Biochemist: A methionine stands out in the lysine-rich site on this target, an XRE family transcriptional regulator from Campylobacterales.

The target sequence is: MHILNDLTPAELENFYRDIGKNVKNARKEKKISQMQLALAIGHNSVGHIAKAELYKYEKHFSLEQLFKISRILDISLHDLIPE

The starting minibinder, 94 residues long, is: MTIEEILEELLEKGEINEDGYTILLTLADYFEVSGELNEEAEKIILEFAFKITKAANAGIPMADIVDALERKYKKDDLAHRYARLAKLIYKNYN

Structure prediction before any mutation:
Amino acid sequence: MHILNDLTPAELENFYRDIGKNVKNARKEKKISQMQLALAIGHNSVGHIAKAELYKYEKHFSLEQLFKISRILDISLHDLIPE
Amino acid sequence: MTIEEILEELLEKGEINEDGYTILLTLADYFEVSGELNEEAEKIILEFAFKITKAANAGIPMADIVDALERKYKKDDLAHRYARLAKLIYKNYN
Repeated sequence: MHILNDLTPAELENFYRDIGKNVKNARKEKKISQMQLALAIGHNSVGHIAKAELYKYEKHFSLEQLFKISRILDISLHDLIPE
Repeated sequence: MTIEEILEELLEKGEINEDGYTILLTLADYFEVSGELNEEAEKIILEFAFKITKAANAGIPMADIVDALERKYKKDDLAHRYARLAKLIYKNYN
């Protein structure tokens, strides 16, 4: 068991920023726009997706969103989450 | 500089508001994915950034701003197509 005495806010922000970058890269490789992804998810605003890909205004993807995105893009959830 | 980087810089300088930034970022992404984000397209997006910011600073609601953009251009103008898409993006913003 580890105690998180030295975890900085920047580490968490980088984690979310990397996830957003992975989503952006994966969907662009599949030639899917942010609007198409929002429509495929069915209950997400395109504005949230655009912000979450860049971690703007501390917006980030939830685990549920990442699961849906992995299915929509036909990729592993592990491809979206950094090691 | 990419159009994404330019829009981010405008946002940080306060020269475009959050709604305008997000709509135009989404518009740029749409044309980038379709292979249509060329130099003329980027100029149109930047023109929209200026017009949206000016109208928003004057207190005009975003709904009216996107409608006015669509009315500004003739239907066969490339900018009209961009304005219609910006309006569609605004409608799906939330």

How do they meet?

Structural biologist: Binder helix 2 runs across the site, helix 1 reaches target Lys24 and Lys56, and helix 5 lies against that methionine, Met35. Every structure and effect on binding here is computed, not measured. Each round mutates the template, meaning the best design so far, and is compared with it.

Biochemist: Round one is V33E. What does the valine touch, and what happens?

Structural biologist: Binder Val33 rests against target Lys31, Ile32 and Ser33. The mutant ranks lower, and the template stays. The glutamate variant cannot be placed reliably, so I can only infer that this spot prefers nonpolar packing, despite the positive charges nearby.

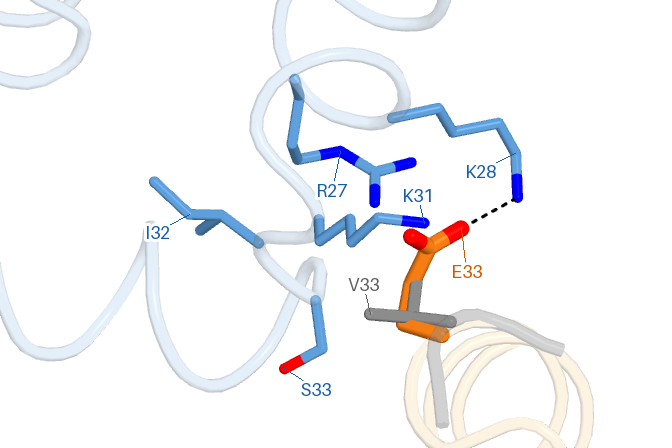
V33E beside target Lys31, Ile32 and Ser33, with the old side chain gray, the new one orange and target residues blue. In every panel, a dashed line is a polar contact in that particular model; some don't hold up in repeat predictions, and the text doesn't count them.

Biochemist: What about reversing the neighboring charge with E32R?

Structural biologist: Binder Glu32 forms a salt bridge with target Lys28. The reversal is computed to be unfavorable and is dropped. No dependable bound arrangement emerges, but repulsion between arginine and that lysine is a plausible cause.

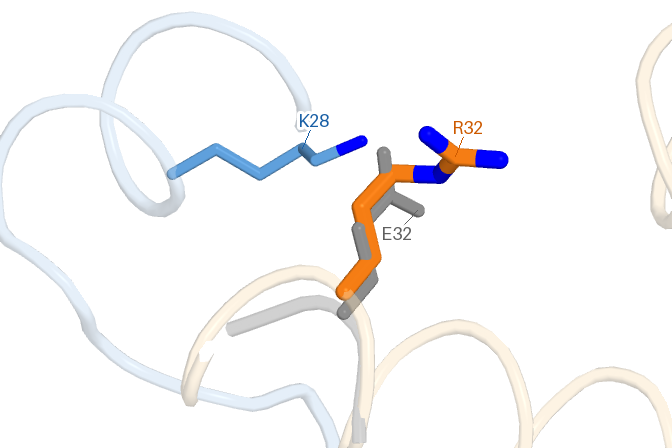
E32R, laid onto the earlier design's pose, with target Lys28.

Biochemist: How does V33I/N92H fare?

Structural biologist: Val33 has the packing I described, while binder Asn92 makes a backbone-to-backbone hydrogen bond with target Val46. The pair ranks about level with the template and is not kept. Isoleucine retains the valine's contacts and adds target Lys28, and histidine preserves the backbone bond, so both seem to do the existing jobs.

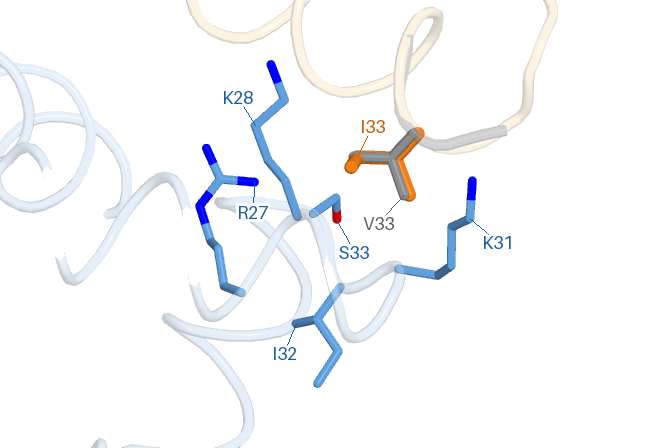
V33I with target Lys28, Lys31, Ile32 and Ser33.

Biochemist: And T26V?

Structural biologist: Binder Thr26, in helix 2, lies against target Val46. The mutant ranks far higher and becomes the template. Valine touches the same residue, and binder Asn92 gains contact with target Met35. Valine is shaped much like threonine, with a methyl replacing the hydroxyl, so the likely benefit is that a polar group no longer has to shed water to meet a hydrophobic partner.

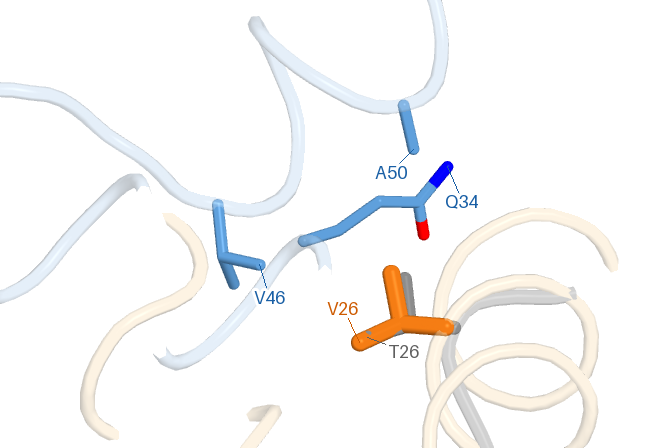
T26V with target Gln34, Val46 and Ala50.

Biochemist: What does A41S do?

Structural biologist: Ala41, in binder helix 3, has no lasting contact with the target. The ranking is essentially unchanged, so alanine stays. Serine makes no steady contact either, and a new backbone hydrogen bond between binder Tyr93 and target Gly47 brings no evident benefit.

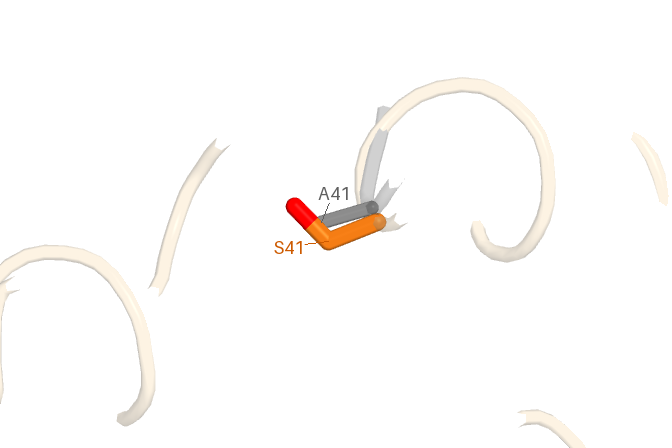
A41S, with no target residue close enough to draw.

Biochemist: What about N92H by itself?

Structural biologist: Binder Asn92 now touches target Met35 besides bonding to the Val46 backbone. The mutation is computed to be roughly neutral and is left out. Histidine keeps both interactions and reaches target Leu39. A bond between main chains probably depends little on the side chain.

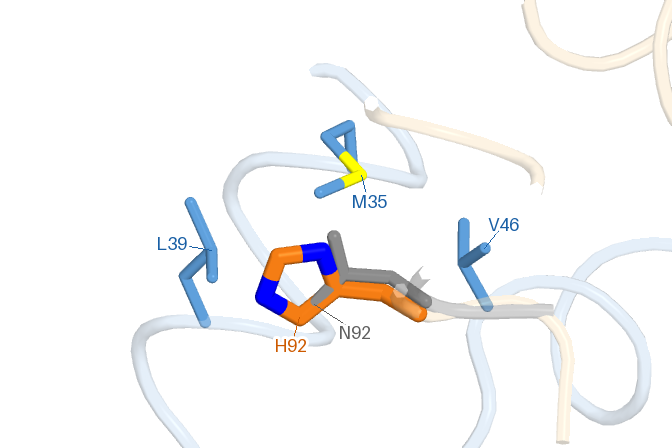
N92H with target Met35, Leu39 and Val46.

Biochemist: Round seven is Y90W. Where does that sit?

Structural biologist: Tyr90 is in binder helix 5, without steady target contact. The modelled interface improves, and Trp90 joins the template. Tryptophan also stays clear of the target, though binder Tyr93 gains the backbone bond to target Gly47. That bond appears with A41S too, to no advantage, so the contacts don't explain this result. Better packing within the binder is one possibility.

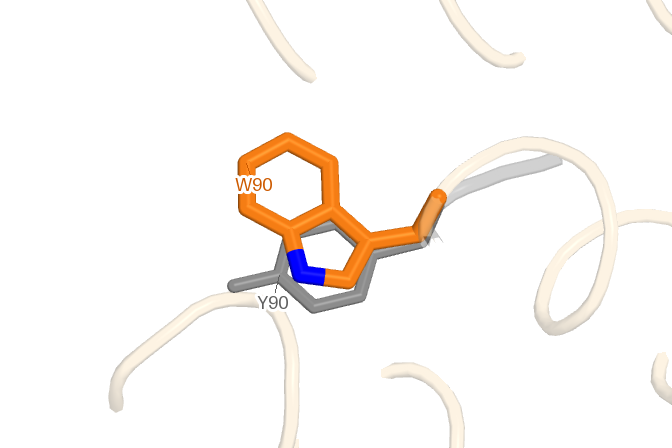
Y90W, with no target residue within drawing distance.

Biochemist: What comes of E18D/Y21K, both in helix 2?

Structural biologist: Binder Glu18 lies against target Lys51 and Tyr57, forming a salt bridge with the lysine, and binder Tyr21 leans on target Lys56. This pair ranks lower and is discarded. Asp18 keeps the bridge and the tyrosine contact, but Lys21 puts a positive charge beside Lys56. Binder Asp19 gains a bridge to Lys51, while binder Glu4 loses target Lys24 and binder Thr22 loses target Gly47. Repulsion may contribute, though neither mutation is tested alone.

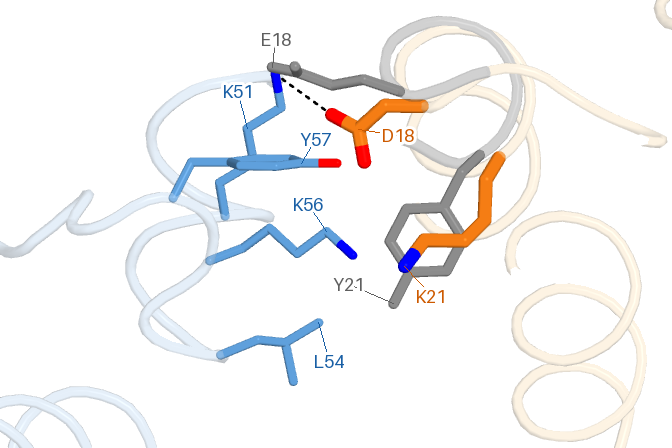
E18D/Y21K with target Lys51, Leu54, Lys56 and Tyr57.

Biochemist: And N92H on the template carrying Trp90?

Structural biologist: Here binder Asn92 touches target Met35 and Asn44, with backbone bonds to Ser45 and Val46. The ranking hardly moves, and asparagine remains. Histidine contacts target Met35 and Leu39 and holds the Val46 bond, apparently an even trade for the lost contacts.

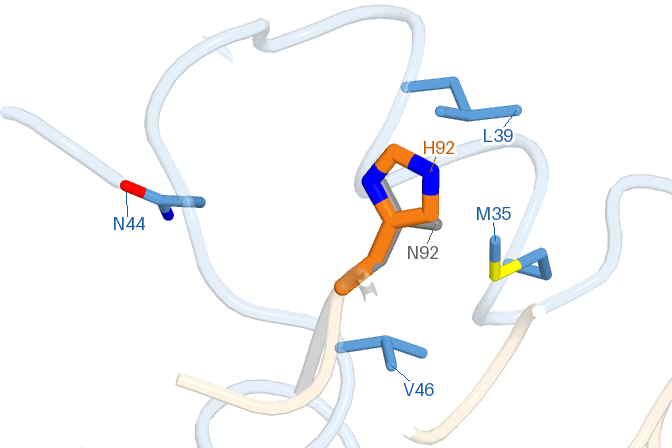
N92H with target Met35, Leu39, Asn44 and Val46.

Biochemist: How about L11A/F31L?

Structural biologist: Leu11, in binder helix 1, only grazes target Lys56 and Tyr57, and Phe31, in helix 2, has no persistent target contact. Together the mutations are computed to be favorable, and both enter the template. Ala11 just brushes Tyr57, and Leu31 makes no steady contact. Binder Glu8 now nestles against Lys56 and binder Tyr21 against Tyr57, while binder Asn92 loses target Asn44. The smaller alanine may let its neighbors settle closer, but the credit can't be divided between the mutations.

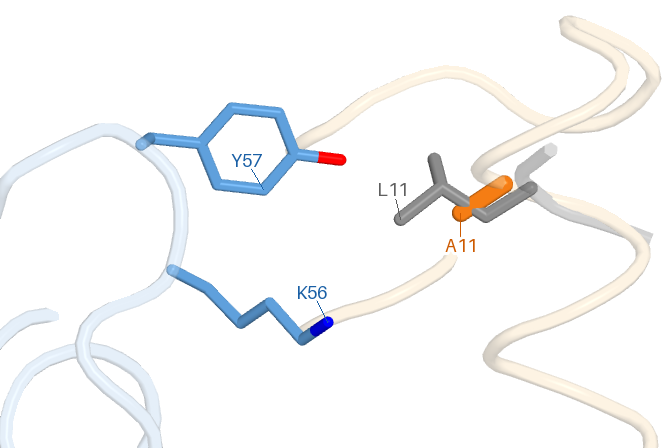
L11A with target Lys56 and Tyr57.

Biochemist: What happens with N92M?

Structural biologist: Binder Asn92 still touches target Met35 and bonds to the Val46 backbone. The variant ranks about the same and is not adopted. Methionine keeps that bond and contacts target Met35, Leu39 and Val46, while binder Val26, Tyr30 and Ile89 also close in on Met35. More contacts need not mean stronger predicted binding.

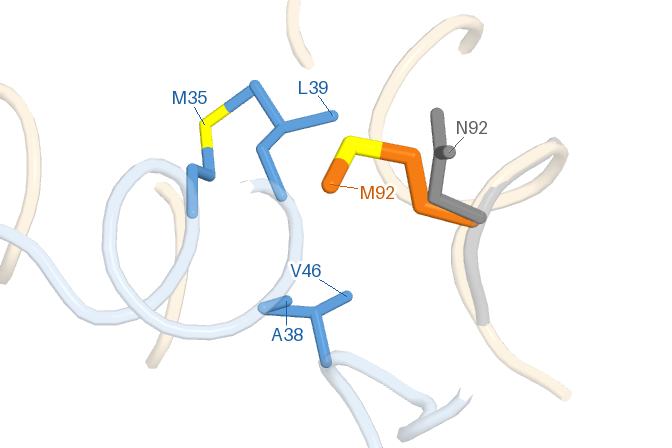
N92M with target Met35, Ala38, Leu39 and Val46.

Biochemist: Round twelve introduces aromatic rings, E18Y/L88F.

Structural biologist: Binder Glu18 has its bridge to target Lys51 and its contact with Tyr57, and binder Leu88 sits against target Met35. The modelled interface deteriorates sharply, so the template stands. Tyr18 touches both of the glutamate's partners, but offers Lys51 a hydrogen bond in place of the bridge. Phe88 stays on Met35, while binder Tyr21 loses Tyr57 and binder Asn92 loses Met35. I suspect the missing charge, although the phenylalanine could share the blame.

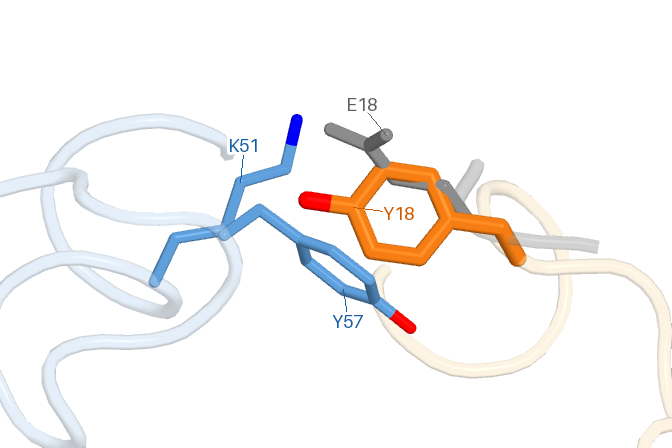
E18Y with target Lys51 and Tyr57.

Biochemist: And E18L/V33W?

Structural biologist: That replaces the same bridging glutamate, plus the binder valine lying on target Lys31, Ile32 and Ser33. It ranks far lower and is set aside. Leu18 touches only target Tyr57. Trp33 hydrogen-bonds to target Gln36 and the Lys31 backbone, and lies against Ile32, Ser33 and Gln36. Binder Asp19 picks up target Lys51, but binder Glu8, Tyr21 and Thr22 each lose some packing. Lost charge, added bulk or both could be responsible.

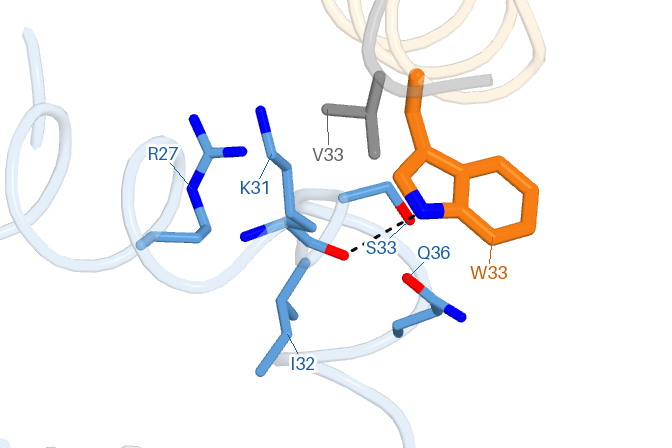
V33W with target Lys31, Ile32, Ser33 and Gln36.

Biochemist: T22D adds an acid to helix 2. What follows?

Structural biologist: Binder Thr22 fits against target Gly47 and Lys51. Aspartate is computed to be unfavorable, so threonine stays. Asp22 bridges to target Lys56 instead. Binder Glu18 also gains a bridge to Lys56 and a hydrogen bond to target Tyr57, and binder Val26 reaches target Met35. However, binder Glu4 and Glu8 lose their bridges to target Lys24 and Lys56. The new acid seems to compete with helix 1 while sacrificing the threonine's packing.

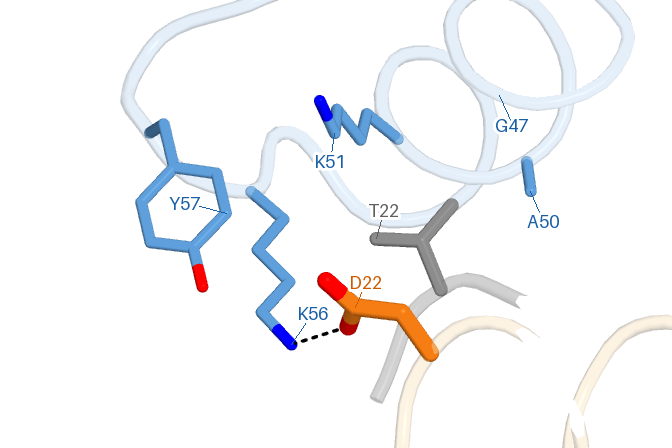
T22D with target Gly47, Lys51, Lys56 and Tyr57.

Biochemist: What about E32S?

Structural biologist: This removes the binder's salt bridge to target Lys28. The modelled interface is about as good as before, and the template is unchanged. Serine hydrogen-bonds to the same lysine. Taken with E32R, that suggests a neutral polar partner suffices here, whereas a positive one is poorly tolerated.

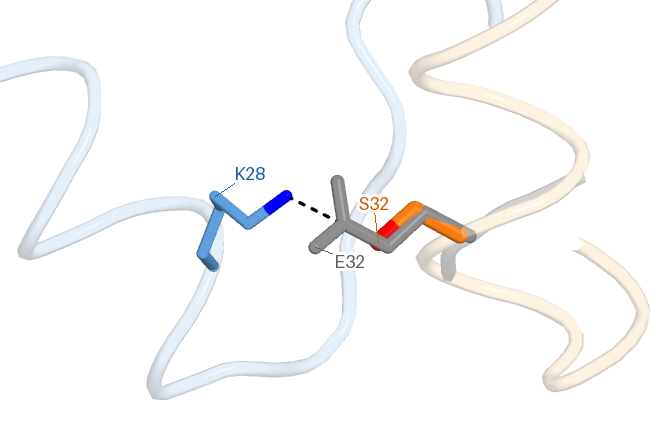
E32S with target Lys28.

Biochemist: How does L25F compare?

Structural biologist: Leu25, in binder helix 2, makes only glancing contact with target Gln34 and Leu54. The modelled interface deteriorates, and leucine is retained. Phenylalanine does settle against Leu54, so the contacts offer no clear explanation. Perhaps the rigid ring is too bulky for the space.

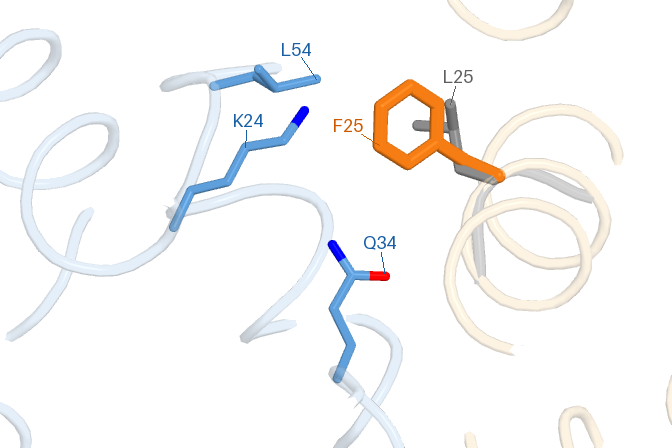
L25F with target Lys24, Gln34 and Leu54.

Biochemist: And N57A?

Structural biologist: Binder Asn57, in helix 3, doesn't steadily engage the target. The mutation is computed to make little difference and is not carried forward. Alanine doesn't engage it either, as expected for a position outside the interface.

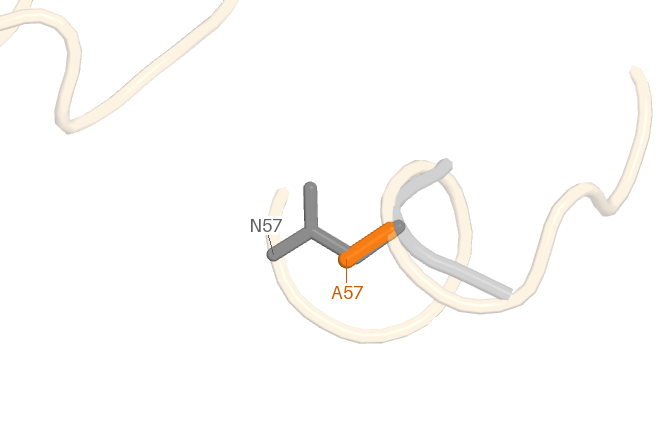
N57A, with no target residue near enough to show.

Biochemist: What is the result for Y30D/L88M?

Structural biologist: Binder Tyr30 skims target Ser33, and binder Leu88 contacts target Met35. The pair ranks alongside the template, which stays. Asp30 likewise skims Ser33, and Met88 still meets Met35, so one flexible nonpolar side chain appears to stand in for another.

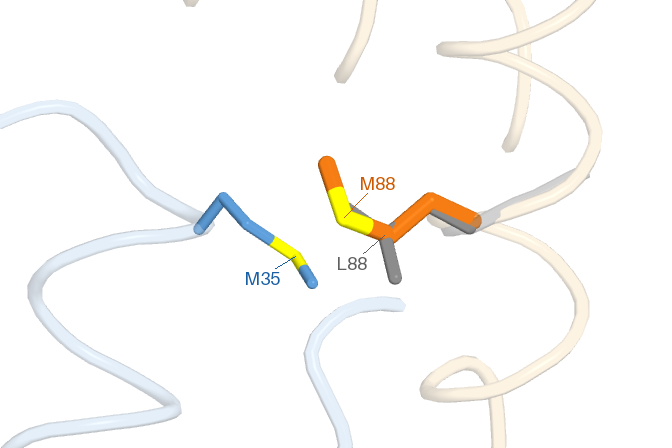
L88M with target Met35.

Biochemist: What about L88Y?

Structural biologist: Again the binder leucine's partner is target Met35. There is no appreciable shift in rank, and leucine stays. Tyrosine keeps that contact, and binder Val26 and Ile89 also reach Met35. The methionine's flexibility may let it accommodate several shapes.

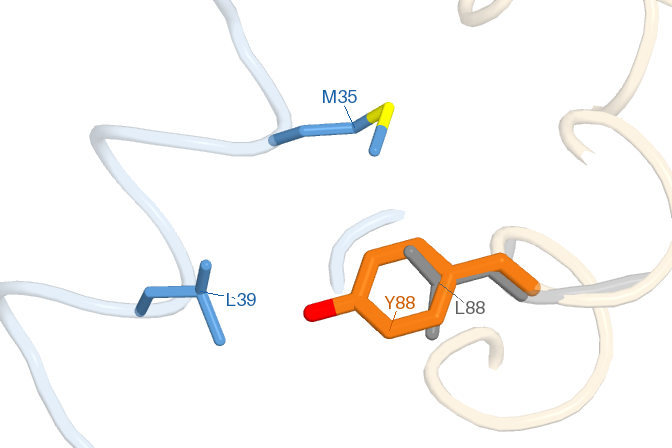
L88Y with target Met35 and Leu39.

Biochemist: Which design is best overall?

Structural biologist: The template from round ten, carrying L11A/T26V/F31L/Y90W. It ranks far higher than the start, and its interface is predicted with confidence.

Its sequence is: MTIEEILEELAEKGEINEDGYTILLVLADYLEVSGELNEEAEKIILEFAFKITKAANAGIPMADIVDALERKYKKDDLAHRYARLAKLIWKNYN

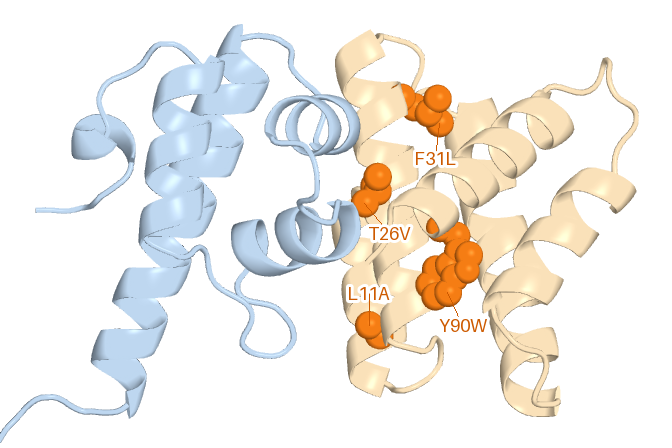
The whole final complex, with the target pale blue, the binder pale orange and side chains that differ from the start as orange spheres.

Biochemist: So what does this target want from a binder?

Structural biologist: The predictions favor compact packing along binder helix 2, flanked by acids. The clearest preference is for nonpolar valine at binder position 26, against target Val46. Binder position 33 suits valine, and apparently isoleucine, while Thr22 fits over target Gly47 and Lys51, and Tyr21 lies on target Lys56 and Tyr57. Binder Glu4, Glu8, Glu18, Asp29 and Glu32 pair with target Lys24, Lys56, Lys51, Arg27 and Lys28, respectively, although serine serves about as well at 32. Every variant replacing Glu18 ranks lower, but each carries a second mutation.

Near the binder's C-terminus, the models accept leucine, methionine or tyrosine at 88 against target Met35. Binder position 92 tolerates asparagine, histidine or methionine, and together with Tyr93 uses its backbone to hold the target stretch from Ser45 to Gly47. Binder Trp90 and the Ala11/Leu31 pair are favored despite little direct contact.

The predictions disfavor arginine at binder position 32, glutamate at 33, aspartate at 22 and phenylalanine at 25, and cast suspicion on lysine at 21 and tryptophan at 33. Even on this positively charged surface, they favor keeping a well-packed side chain over replacing it with another acid.